The target was a helix-turn-helix transcriptional regulator from Nocardioidaceae: MSHALPPHRSEDALRLDETDLQILRLISEGVTVDGAARRVSLSERTVRRRLSSIATEMGVGTTIEAVVTAVRRGLI

The starting binder was a nanobody: QVQLQESGGGLVQAGDSLRLSCTTSGSTSSIFLVGWFRQAPGEEREFGASIIRSGRTNYADSVKGRFTISRDNAKNTVYLQMNSLKAEDTAVYYCAAALKINGLILINQQYWGQGTQVTVSS

Co-folded model of the target and the binder:
Amino acid sequence: MSHALPPHRSEDALRLDETDLQILRLISEGVTVDGAARRVSLSERTVRRRLSSIATEMGVGTTIEAVVTAVRRGLI
Amino acid sequence: QVQLQESGGGLVQAGDSLRLSCTTSGSTSSIFLVGWFRQAPGEEREFGASIIRSGRTNYADSVKGRFTISRDNAKNTVYLQMNSLKAEDTAVYYCAAALKINGLILINQQYWGQGTQVTVSS
């Protein structure tokens, strides 16, 4: 018995790690993507990729909408 | 799997206080966030307040300063202290939990209570 949950159930879950939450919080506070990247020790390209993935997972089209969604769900 | 049970709702006058309770059971060690949400008739459900595993709290602007969320881990209970209630606070209040499993917060697999009615008369 290798896993309690099948992989496809994990793929259907909207999943964020703690770094994703920190990026969203920084953006919500008016920090630029470049500034957020420095603070979480990732490249700006990586932060943009994470923000795009977050928006997709939330079913929205923009970073601003993702921030609003995170606030409305009590995550930040 | 987590179950949530709200209690403490009722009919009160504007200006009164109420305390809601959300008791959690099941896989409670996986809970990352417990939040209170509310839905007034004809409106969409809206966020009120939340507390995450670290103890950080978040509040909607409409309740900030009047509502306080807190947690008693020994009782697996999250409280919403509601002070200075207004007619606009009338709603069904739901508690909900999001889990964290293997370092990932599962925000589309939320567990919800059945709701408790809060009615604030003028």

Numbering runs sequentially along each chain. The site comprised the target's loop from P6 to D17, helical residues including E18, L21, R25 and R73, and the tail from G74 to I76. The nanobody's CDR3 ran along the loop, while its other CDRs and framework met the helices and tail.

All structures and effects described here came from computation, and none was confirmed by experiment. Each variant was compared with the template, the best design up to that point.

## Variant 1: CDR3 backbone

The first mutation was I to P at position 105. I105 had shared a backbone hydrogen bond with target L16 and rested against target L21. Predicted affinity was far lower, and the variant could not be placed reliably. Proline lacks an amide hydrogen and restricts the backbone, which probably disrupted the pairing.

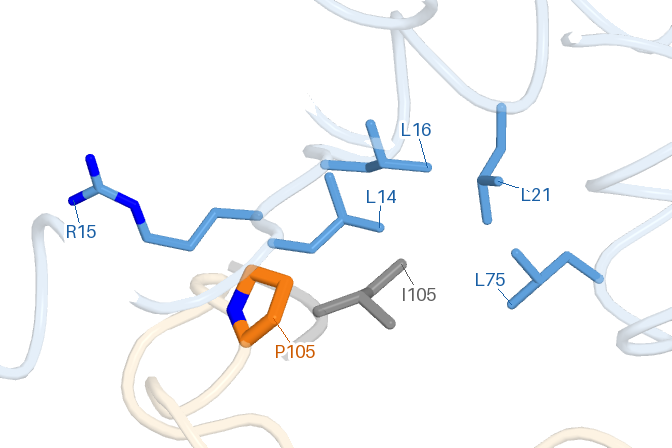
I to P at position 105 is overlaid near target L16 and L21, with the old side chain gray, the new one orange and target residues blue. Each close-up shows one of several predicted models, with close polar atoms joined by dashes; the text goes by what most predictions agree on, which may be fewer bonds.

## Variant 2: CDR1

L33, which lay against target L75, was changed from L to W. The modelled interaction became much weaker, leaving the binding geometry uncertain. The indole may have been too large for the space beside the tail.

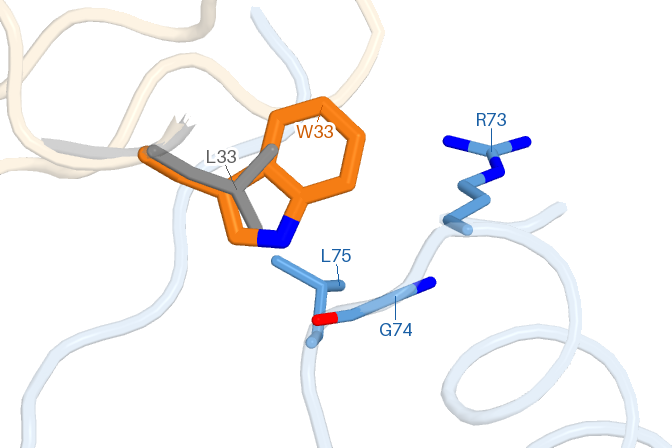
L to W at position 33 is overlaid near target G74 and L75.

## Variant 3: central CDR3

This variant combined G to H at position 103, I to V at 105 and L to W at 106. G103 had grazed target L16 and D17, I105 had met L16 and L21, and L106 had leaned on R15. Predicted affinity dropped sharply, and no dependable arrangement emerged. Added bulk or lost glycine flexibility were possible causes, but no mutation could be singled out.

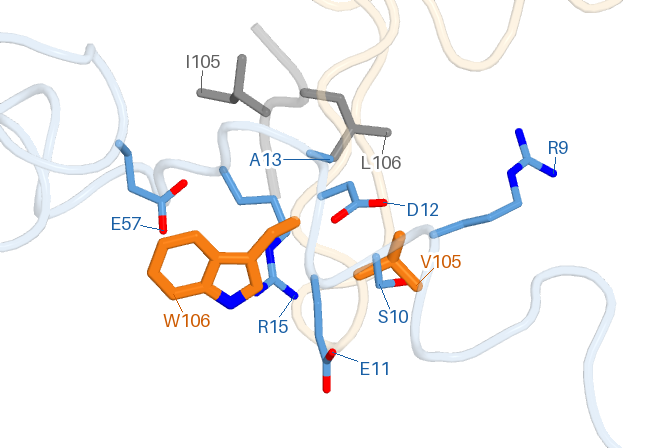
I to V at position 105 and L to W at 106 are overlaid near target A13 and R15.

## Variant 4: CDR1

The mutation F to D at position 32 replaced a ring that touched target L21. The modelled interaction weakened, and the pose became doubtful. Aspartate presumably made a poor partner for leucine and may have been repelled by target E18.

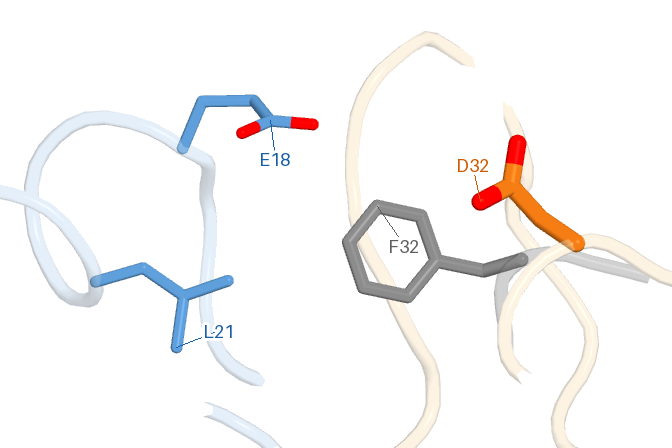
F to D at position 32 is overlaid near target E18 and L21.

## Variant 5: central CDR3

Next came L to A at position 106, shortening a side chain that lay along target R15. The result was much lower predicted affinity, with no trustworthy placement. A methyl group probably covered too little of the arginine's hydrocarbon stem.

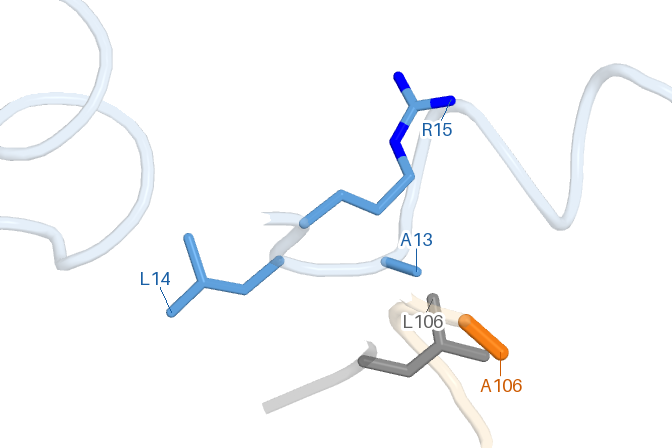
L to A at position 106 is overlaid near target A13, L14 and R15.

## Variant 6: central CDR3

L104 had contacted target R15 and D17 before the mutation L to R at position 104. The modelled interaction was far weaker and its geometry unresolved. Although arginine could in principle pair with D17, repulsion from R15 and loss of leucine's packing may have mattered more.

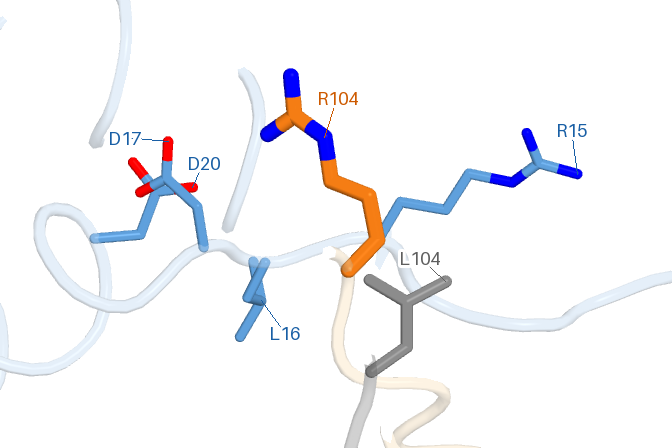
L to R at position 104 is shown with target R15, D17 and D20.

## Variant 7: polar contacts

The mutations were S to N at position 50, R to E at 56 and K to R at 100. S50 had hydrogen-bonded to the backbone of target G74, R56 had sat against the like-charged R25, and K100 had formed a salt bridge with E18. Predicted affinity fell steeply, and the model settled on no convincing complex. Any benefit from reversing the charge at 56 could have been masked by the accompanying mutations.

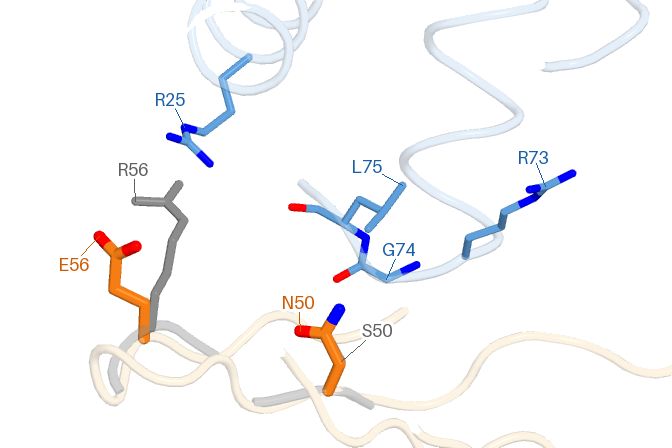
S to N at position 50 and R to E at 56 are overlaid near target R25 and G74.

## Variant 8: central CDR3

With L to Q at position 106, an amide replaced the leucine beside target R15. The modelled interaction weakened greatly, again without a reliable pose. Taken with the alanine result, this suggested that the position needed both size and nonpolar character.

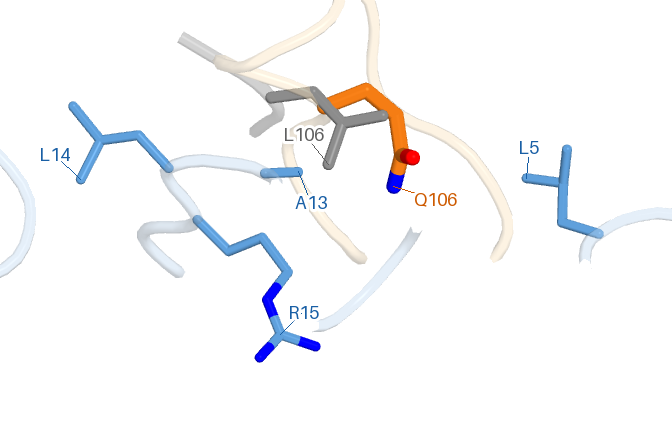
L to Q at position 106 is overlaid near target A13 and R15.

## Variant 9: hydrophobic contacts

This variant carried L to V at position 33, I to F at 105 and I to V at 107. L33 had touched target L75, and I105 had met L16 and L21. I107 had contacted L14, L16 and L75, with backbone hydrogen bonds to L14 and R73. Predicted affinity was far lower and the placement uncertain. Hydrophobicity was preserved, so shape probably mattered, though the mutation responsible remained unknown.

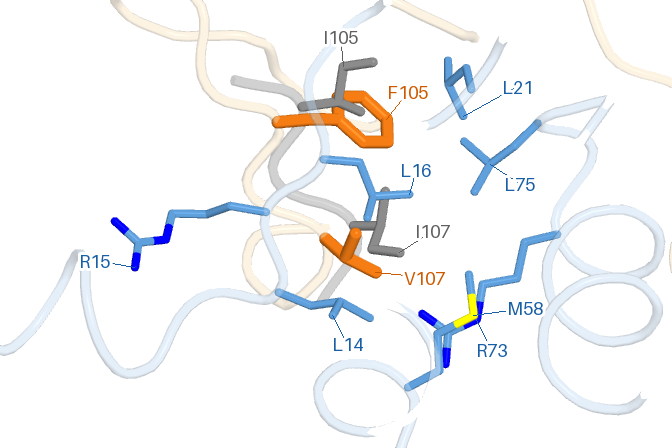
I to F at position 105 and I to V at 107 are overlaid near target L14, L16, L21 and L75.

## Variant 10: late CDR3

The mutation Q to Y at position 109 replaced a residue that only brushed target A13. The modelled interaction grew stronger, and this variant became the template. Y109 hydrogen-bonded to the backbone of target R73, a plausible source of the gain. Elsewhere, I105 reached target E18 while L33 lost contact with L75.

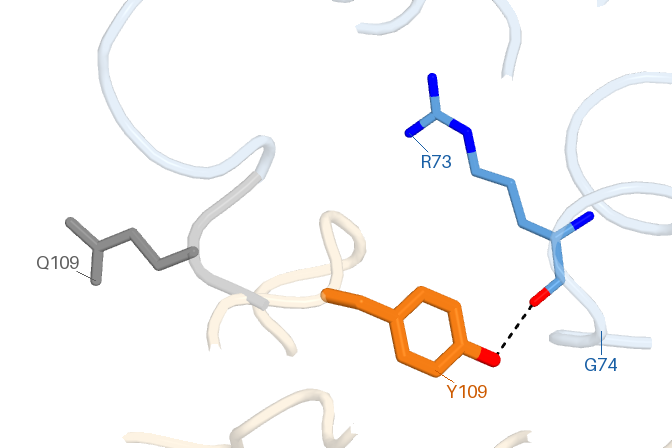
Q to Y at position 109 is shown with target R73 and G74.

## Variant 11: CDR2 and CDR3

Here N to V at position 58 accompanied I to L at 107 and N to W at 108. In the template, N58 had bonded to the backbone of target G74 and touched I76. I107 had paired with target L14 and contacted L16, M58 and L75, while N108 had hydrogen-bonded to R73. Predicted affinity plunged, and the pose was unreliable. Removing the amide side chains may have cost hydrogen bonds, but the effects were inseparable.

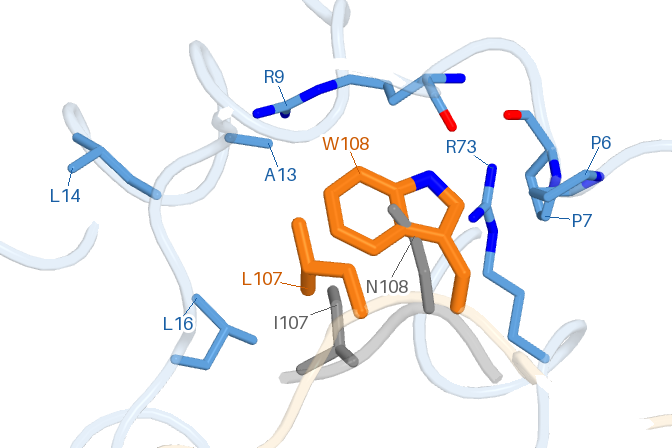
I to L at position 107 and N to W at 108 are shown with target P7, L14, L16 and R73.

## Variant 12: late CDR3

Q110 had made no consistent target contact before the mutation Q to F at position 110. The modelled interaction became much stronger, giving a new template. F110 itself only skimmed target R73. However, binder F37 now met R73, L33 regained L75 and N108 touched P7, while N108 and Y109 lost their hydrogen bonds to R73. The ring may have acted indirectly by reseating CDR3.

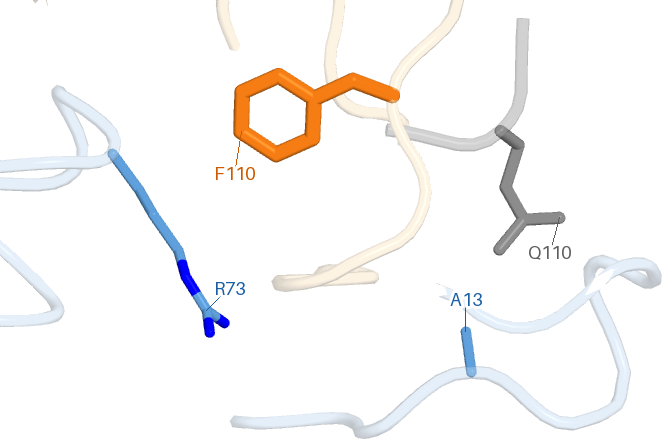
Q to F at position 110 is shown with target A13 and R73.

## Variant 13: central CDR3

The mutation I to A at position 107 trimmed a side chain lying among target L14, L16, M58 and L75. Predicted affinity was lower. A107 retained the backbone hydrogen bonds and the contacts with L14 and L16, but no longer reached M58 or L75. Binder K100 and I105 also lost packing against target E18. Poorer hydrophobic filling probably hurt in this template.

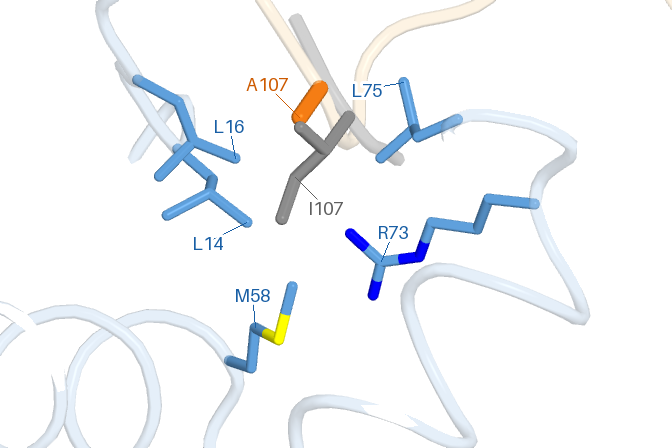
I to A at position 107 is shown with target L14, L16, M58 and L75.

## Variant 14: CDR2

I52 had lightly touched target R25 before the mutation I to L at position 52. Predicted affinity was essentially unchanged, and the template stayed. L52 also grazed target G74 and L75, apparently too lightly to matter.

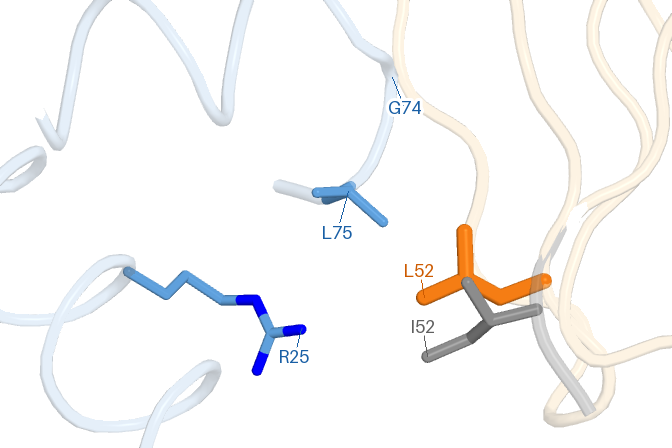
I to L at position 52 is shown with target R25, G74 and L75.

## Variant 15: CDR2 and CDR3

This variant joined I to L at position 52, I to A at 107 and N to D at 108. I52 had skimmed target R25, and I107 had contacted L14, L16, M58 and L75. N108 had touched P7 and L14, hydrogen-bonding to the latter's backbone. The modelled interaction strengthened, and all three mutations entered the template.

A107 again lost target M58 and L75, D108 kept the asparagine's contacts, and F110 settled against target R73. The contacts did not clearly explain the gain. Aspartate may have suited the arginine-rich surroundings, but it was never tested alone, and the mutations may have cooperated.

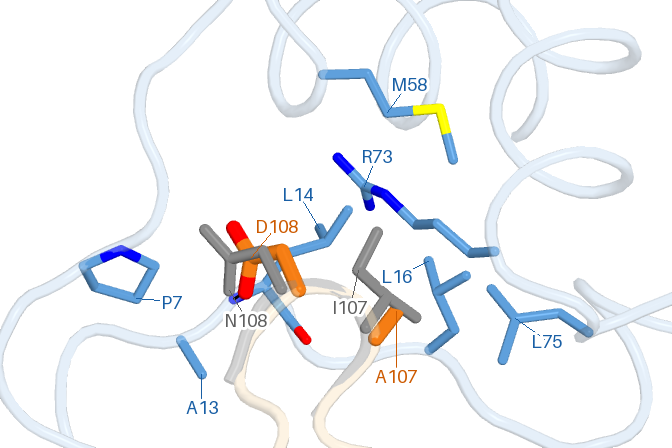
I to A at position 107 and N to D at 108 are shown with target P7, L14, L16 and R73.

## Variant 16: CDR2

The mutation L to Y at position 52 enlarged a residue that grazed target R25, G74 and L75. Predicted affinity was much lower. Y52 contacted target L21 and L75 and hydrogen-bonded to the L75 backbone, while D108 gained a salt bridge with R73. Yet binder F32, F37 and L104 lost their respective contacts with target L21, R73 and R15. The larger ring probably shifted the binder, sacrificing established packing.

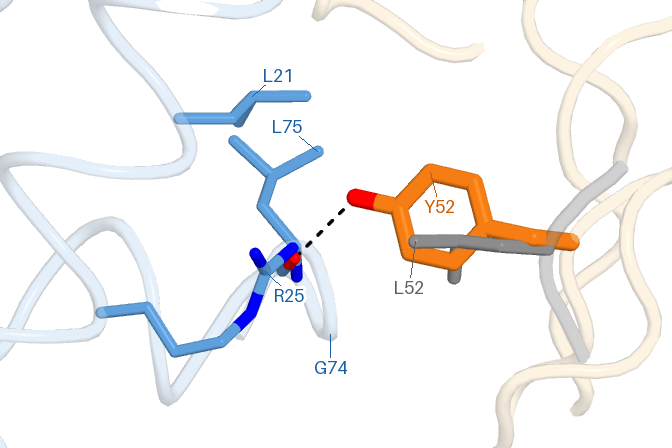
L to Y at position 52 is shown with target L21, R25, G74 and L75.

## What the target favored

Variant 15 was the best overall, with a confidently modelled interface and far higher predicted affinity than the start. It carried L52, A107, D108, Y109 and F110: QVQLQESGGGLVQAGDSLRLSCTTSGSTSSIFLVGWFRQAPGEEREFGASILRSGRTNYADSVKGRFTISRDNAKNTVYLQMNSLKAEDTAVYYCAAALKINGLILADYFYWGQGTQVTVSS

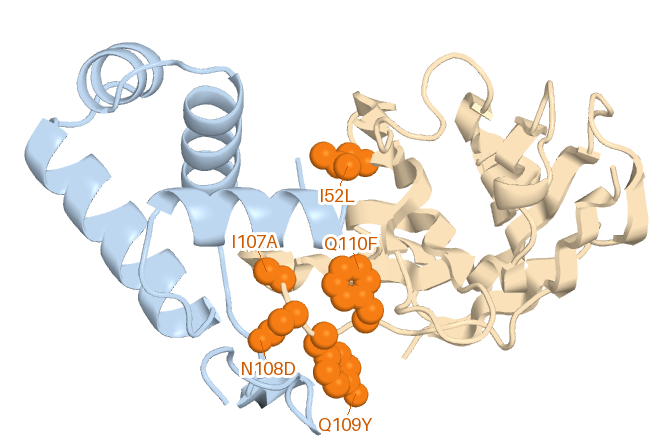
The final complex is shown with the target pale blue, the binder pale orange and the mutated side chains as orange spheres.

The predictions favored a CDR3 whose backbone paired with target L14 and L16 through positions 107 and 105, flanked by leucines at 104 and 106 against target R15. Nonpolar F32 and L33 covered target L21 and L75. Binder S50 and N58 bonded to target G74, and K100 paired with E18, although these were never mutated individually.

Aromatic residues were favored at 109 and 110, with Y109 finally lying against target P7, R9 and S10, and F110 against R73. Alanine at 107 was favored only alongside L52 and D108. The predictions argued against proline at 105, aspartate at 32, arginine at 104, alanine or glutamine at 106, and bulky rings such as tryptophan at 33 or tyrosine at 52.